The target is RNA polymerase sigma-70 factor from Carboxylicivirga.

Target sequence: MKDNKEVLIVSQLIDGDEKAVAWIVSNYRLRLLNFIQQSLPKEEDVESLVQEVFLIIWNKRKTLKQDASLEAFIFTVARNLMIDHMRKLIRQRKYIEETIASSQDIDDSTVESIEYKEVEQQVFKCIDELPAKGREIFILNKIEGMSYRAIAQMLGISEHTVNAHMYNSTKFLKNNLKELICLLIVLLVAG

Starting minibinder: EEEEEEEIQELFKKILEKAEEYFKNKKIGKLAYLMFKIAYLTNDEDLMKFLIEYFKKKFGFDFF

Co-folded model of the target and the binder:
Amino acid sequence: MKDNKEVLIVSQLIDGDEKAVAWIVSNYRLRLLNFIQQSLPKEEDVESLVQEVFLIIWNKRKTLKQDASLEAFIFTVARNLMIDHMRKLIRQRKYIEETIASSQDIDDSTVESIEYKEVEQQVFKCIDELPAKGREIFILNKIEGMSYRAIAQMLGISEHTVNAHMYNSTKFLKNNLKELICLLIVLLVAG
Amino acid sequence: EEEEEEEIQELFKKILEKAEEYFKNKKIGKLAYLMFKIAYLTNDEDLMKFLIEYFKKKFGFDFF
């Protein structure tokens, strides 16, 4: 059974009453901040993303049905915005890591640097060979630092499913990097 | 089960952060940090334990 306030707010939002958005801001801002903060790296501008959620809610108000859950609508908007933002961050981080790995041969000091770069390239190539869904979850967790719970909420799947994808992905990498890992251990100990 | 795996991953993340602190700006440290990063990325508990013990024994580094 829905709260009478929520039913009124949904009706007002559909009718384009700005007071509905004001109420939603007052009652959901902290929850949205916490949700987004848990899902993104600390240096991200979470407050700007929360503000964008409220703008999207207003712009999409006409897609809302009178009997819809207001909470589900709000967090669906938030989740979709975060997926789009995370895809941007993943692309940006990949370019940064490729730049570091292929960072300019300015420095001919450079045999250790070349070996380091090739090891990194081999690891990232192996990550690229993961199945697409598992790779997405792996990058969100291991590269972007999202918790299993946050990933599950973002993608609309169970934590158990996230855990299964992570298990399979890390096992794949461990198996396919086994020879590299052994070589690196020998180099470390012998050196 | 799932809780234990997530706790282990958070521990690995903290160990990796500590390794970055120890090995930042050192030539030999780049390889060491990369090995900690591989252990983190692969959830390789045996490798992580080996690296922690190796650098504790050789350099006295404390990762906890």

All structures and binding changes here are computational predictions, not measurements.

## Variant 1

Problem: How does E6K+K30P+L41S alter the binder's interaction with the target?

Solution: The predicted interaction is greatly diminished, so the starting design remains the incumbent. No reliable pose emerges. Originally, binder E6 hydrogen-bonds to the backbone of target Y148, while K30 and L41 rest against target Y116 and F138. Proline may disrupt helix 2, and serine gives up a hydrophobic contact.

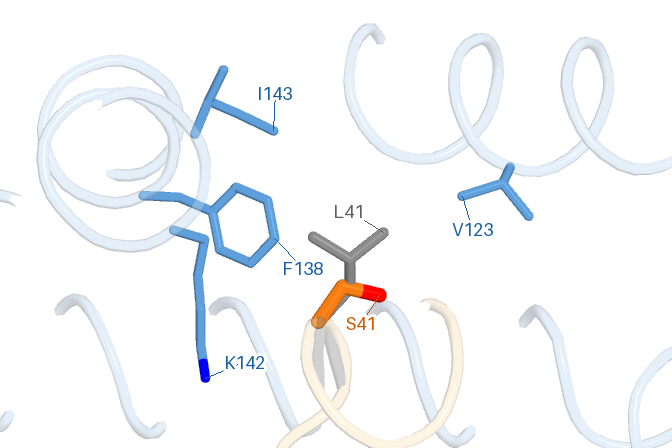
L41S overlaid on the earlier pose near target F138 and K142, with the old side chain gray, the new one orange and target residues blue. In every panel, a dashed line is a polar contact in that particular model; only those that persist from model to model count as bonds in the text.

## Variant 2

Problem: Should E2P+G29S+N43D go into affinity maturation?

Solution: Yes; it is predicted to boost binding and becomes the incumbent. In a binder loop, D43 turns a hydrogen bond with target K142 into a salt bridge, a plausible source of the gain. P2 trades its hydrogen bond to target H160 for packing, and S29 makes no lasting contact. Binder Q9 also gains a hydrogen bond to target N141.

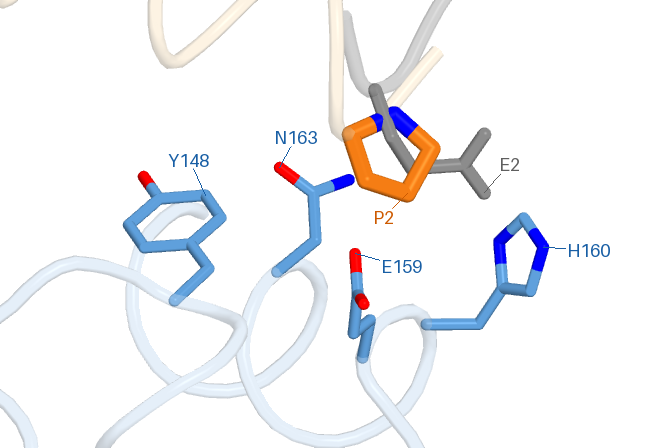
E2P beside target H160 and N163.

## Variant 3

Problem: Following M35W+I38G+D43E, how does the binder compare with the incumbent?

Solution: It is predicted to bind far worse and is dropped, with no dependable pose. Binder M35 and I38, both in helix 2, normally meet a hydrophobic target surface including V123, I181, L184 and I185. Tryptophan may crowd that surface, while glycine would leave a hole.

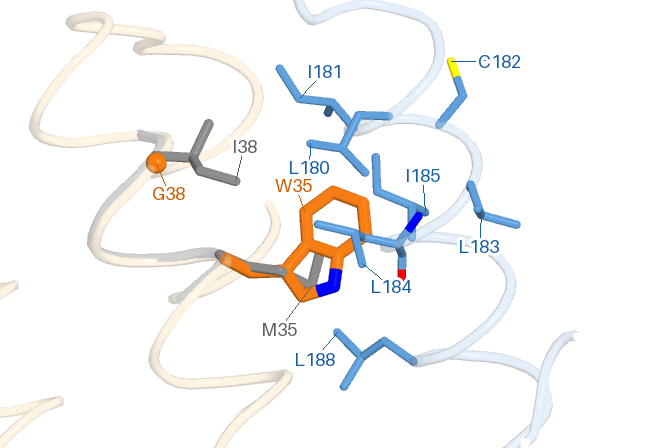
M35W and I38G overlaid on the earlier pose near target I181, L184 and I185.

## Variant 4

Problem: Is E6L+L31F+Y40F a gain-of-binding variant?

Solution: No, predicted binding is neutral, and the incumbent stays. Binder L6 loses its hold on target Y148, while the larger F31 reaches beyond target Y116 to E115 and L184. Binder F40 loses the hydrogen bond to target K142's backbone but keeps the one from its own backbone. Gains and losses may cancel.

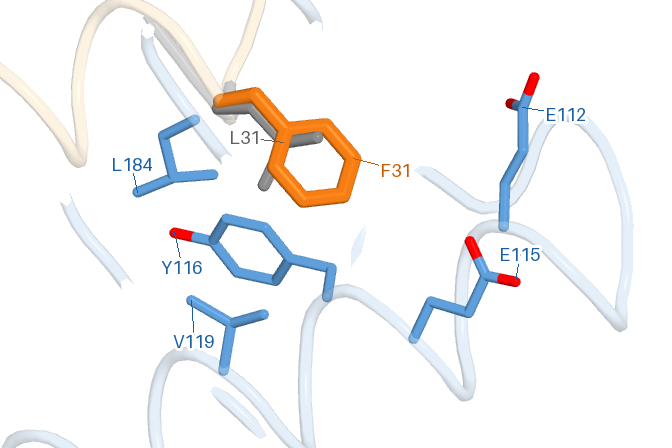
L31F near target E115, Y116 and L184, with the old binder overlaid on the new pose.

## Variant 5

Problem: What does P2N+Q9T+M35V do to the interaction?

Solution: The modelled interaction is about as strong, so nothing carries forward. Binder N2 loses target H160, T9 swaps its hydrogen bonds for contact with target K142, and the shorter V35 retains only target L184. Binder L31 now reaches target L187 and L188, perhaps compensating.

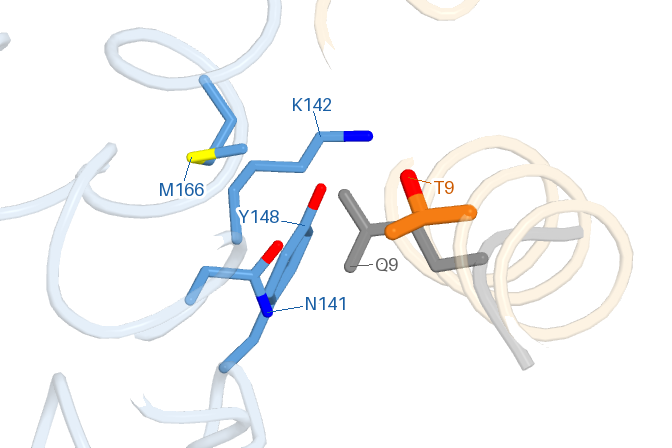
Q9T among target N141, K142 and Y148.

## Variant 6

Problem: Does E6L+L41V+T42R belong in the maturation round?

Solution: No; it is predicted to undermine binding severely, and no trustworthy pose forms. E6L was tolerated in variant 4, so suspicion falls on helix 2. Valine may be too short to reach target F138, and arginine too large for threonine's place against target L173 and K174, where it also brings like charges together.

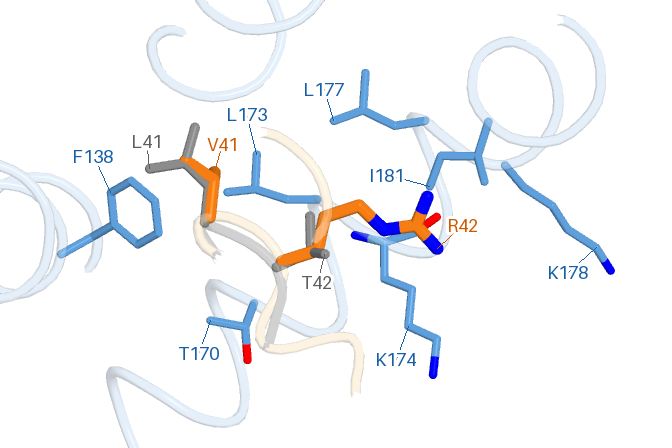
T42R and L41V overlaid on the earlier pose near target F138, L173 and K174.

## Variant 7

Problem: With K30R+Y40L+F55P, how does binding compare with the incumbent's?

Solution: It is predicted to be comparable, and the incumbent holds. Binder R30 adds a salt bridge to target D108. Binder L40 keeps only its backbone hydrogen bond to target K142, and P55 in helix 3 lets go of target L188. Neither aromatic ring appears essential here.

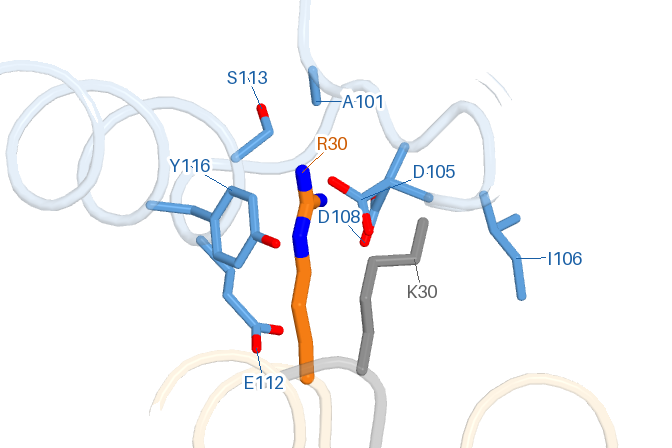
K30R near target D108 and Y116.

## Variant 8

Problem: Does E1S+K13I+L34G count as a gain of binding?

Solution: No, computed binding is about level, and the variant is set aside. Binder positions 1 and 13 only grazed the target. More surprisingly, G34 surrenders most of leucine's contact with target Y116 and V119. A new hydrogen bond from binder K37 to target Y116 may offset that.

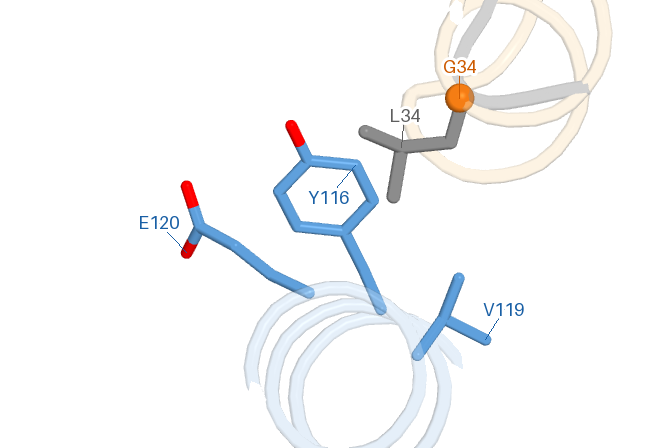
L34G beside target Y116, V119 and E120.

## Variant 9

Problem: How does I38L+L41K+D44E change the interaction?

Solution: The predicted interaction is much weaker, so the incumbent stays. Binder L38 keeps target I181 but loses V123, and K41 sets a charged side chain against hydrophobic target F138, probably at a cost. Binder E44 preserves the salt bridge to target K174. Elsewhere, binder E6, Q9 and Y40 each lose a hydrogen bond.

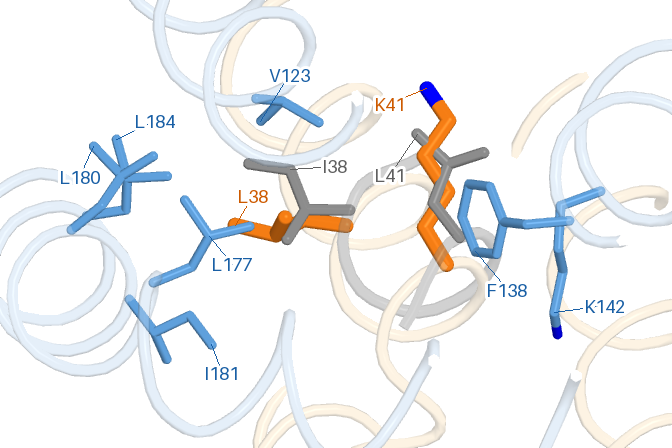
L41K and I38L near target V123, F138 and I181.

## Variant 10

Problem: Should P2V+I38W+L41E advance to maturation?

Solution: No; it is expected to damage binding badly and has no credible pose. Tryptophan may not fit where binder I38 meets target V123 and I181, and glutamate would put a charge against target F138. The effect of replacing binder P2 cannot be separated out.

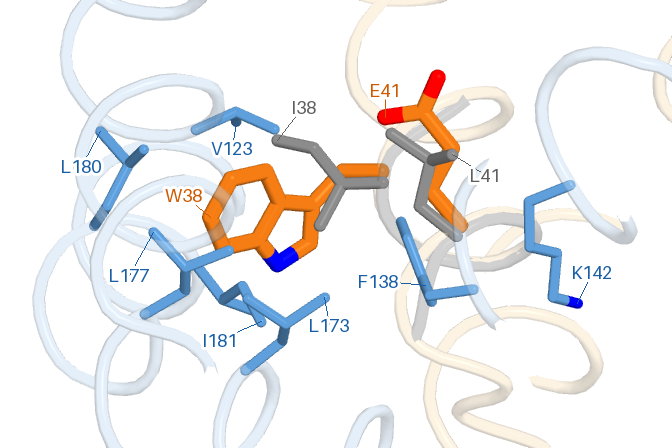
I38W and L41E overlaid on the earlier pose near target V123, F138 and I181.

## Variant 11

Problem: After K30E+L41R+D43E, where does the binder stand against the incumbent?

Solution: Its predicted binding is far poorer, with no settled pose, and it is discarded. Arginine again replaces the binder's hydrophobic contact with target F138 with a charged one. Reversing the charge at binder position 30, or lengthening the acid that pairs with target K142, could also contribute.

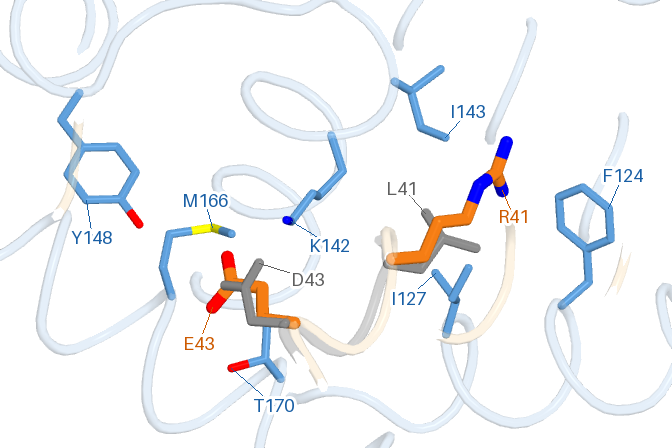
L41R and D43E overlaid on the earlier pose near target K142 and T170.

## Variant 12

Problem: Should E1G+M35L+T42S be considered a gain-of-binding variant?

Solution: Yes, it gains predicted binding and becomes the incumbent. Binder L35 keeps target L184, I185 and L188, S42 keeps target L173 and K174, and G1 sheds a marginal contact. Binder L31 gains target L187 and L188, and K30 forms a salt bridge with target E120, although D44 loses its bridge to target K174. Subtle repacking may explain the benefit.

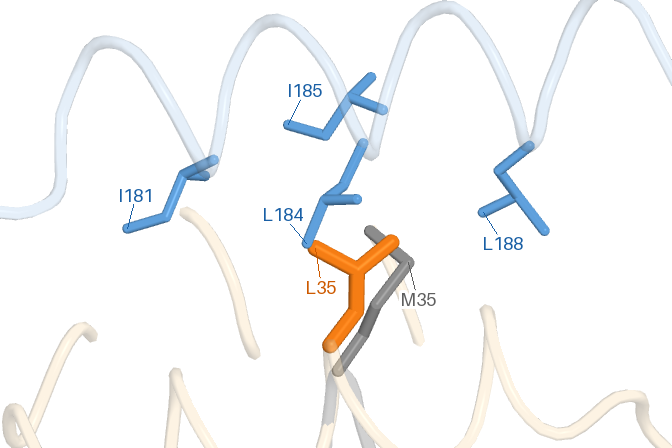
M35L against target L184, I185 and L188.

## Variant 13

Problem: What effect does E5L+Y33I+L41H have on the interaction?

Solution: The modelled interaction is sharply diminished, without a convincing pose, and the incumbent remains. Binder E5 and Y33 had little or no target contact, making L41H the likeliest cause. Histidine's polar ring seems a poor substitute for leucine beside target F138.

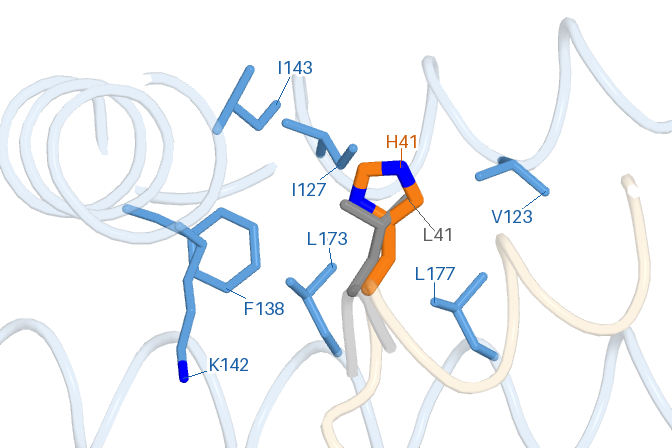
L41H near target V123, F138 and L173.

## Variant 14

Problem: Is E5A+Q9N+F12N one to take into maturation?

Solution: Yes; it is predicted to improve binding and becomes the incumbent. The pose shifts, and in helix 1 the shorter N9 hydrogen-bonds to target N141 and K142 instead of Y148, while binder E6 gains contact with target S147. Binder A5 and N12 contribute little direct contact, so the new hydrogen bonds are a plausible but unproven explanation.

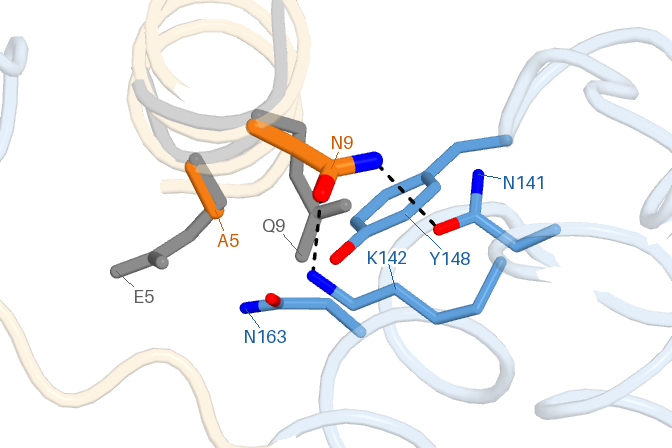
Q9N and E5A near target N141, K142 and Y148, with the old binder overlaid on the new pose.

## Variant 15

Problem: Following I8R+K49E+E53D, how does binding measure up to the incumbent's?

Solution: Predicted binding is similar, so the mutations are not kept. The pose shifts, but none of these binder positions, in helices 1 and 3, holds a steady target contact before or after, which fits the neutral result.

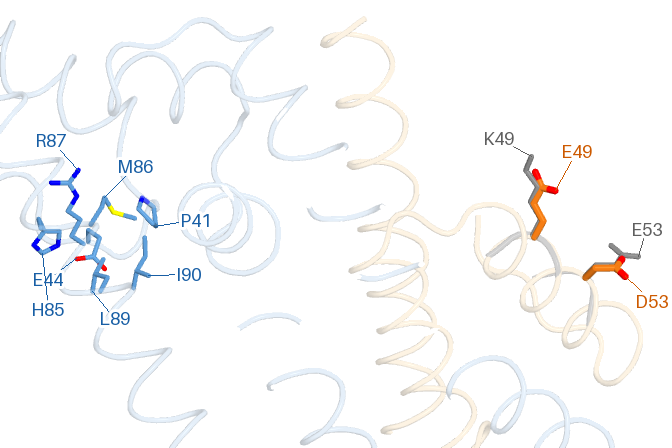
K49E and E53D with target E44, R87 and L89.

## Variant 16

Problem: Is E7A+L35K+S42H a variant that gains binding?

Solution: No, it loses much of its predicted binding and yields no reliable pose, leaving the incumbent in place. Binder E7 made no stable contact. Lysine, however, brings charge to hydrophobic target L184, I185 and L188, and histidine may overfill serine's spot beside target L173 and K174.

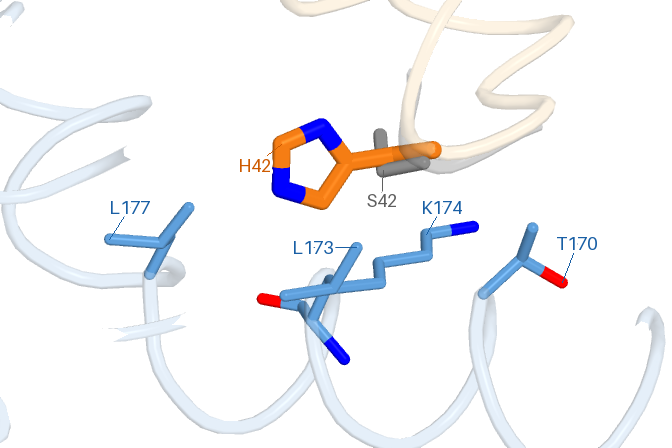
S42H near target T170, L173 and K174.

## Variant 17

Problem: How does P2E+A5E+N9S affect the interaction?

Solution: The predicted interaction is diminished, and the variant is dropped. The pose shifts, and binder S9 only brushes target N141 and K142, apparently too short for asparagine's hydrogen bonds. Binder E2 regains a hydrogen bond to target H160, evidently not enough to compensate, while E5 stays marginal.

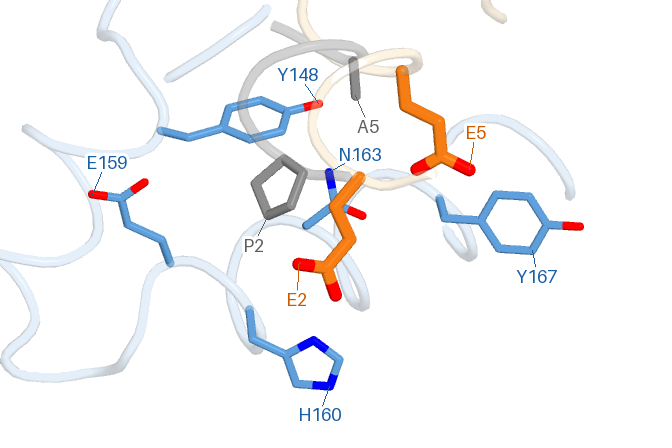
P2E and A5E near target E159, H160 and N163.

## What the target wants

The best design is variant 14, which also carries the mutations of variants 2 and 12. It is predicted to bind far better than the start, with a confidently modelled interface.

Final sequence: GPEEAEEINELNKKILEKAEEYFKNKKISKLAYLLFKIAYLSDDEDLMKFLIEYFKKKFGFDFF

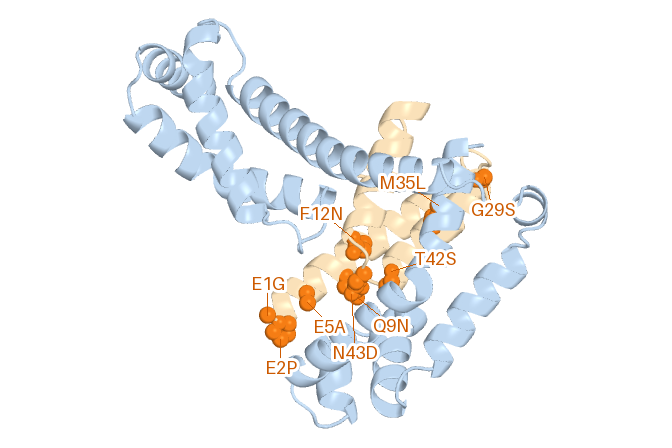
The final complex, with the target pale blue, the binder pale orange and side chains that differ from the start as orange spheres.

The predictions favor a hydrophobic center on binder helix 2: L41 against target F138, I38 against target V123 and I181, and L35 against target L184, I185 and L188. Every variant replacing L41 or I38 fares far worse, though always alongside other mutations. Binder L31 and, from helix 3, L47, F50 and Y54 extend this surface. Binder position 42 appears to need something small, such as serine or threonine.

Around that center, the predictions favor short polar partners: binder D43 for target K142, and binder N9 for target N141 and K142. Binder positions 34, 40 and 55 look more forgiving. They argue against charge at binder positions 35 and 41, tryptophan at 35 or 38, glycine at 38, and bulky side chains at 42.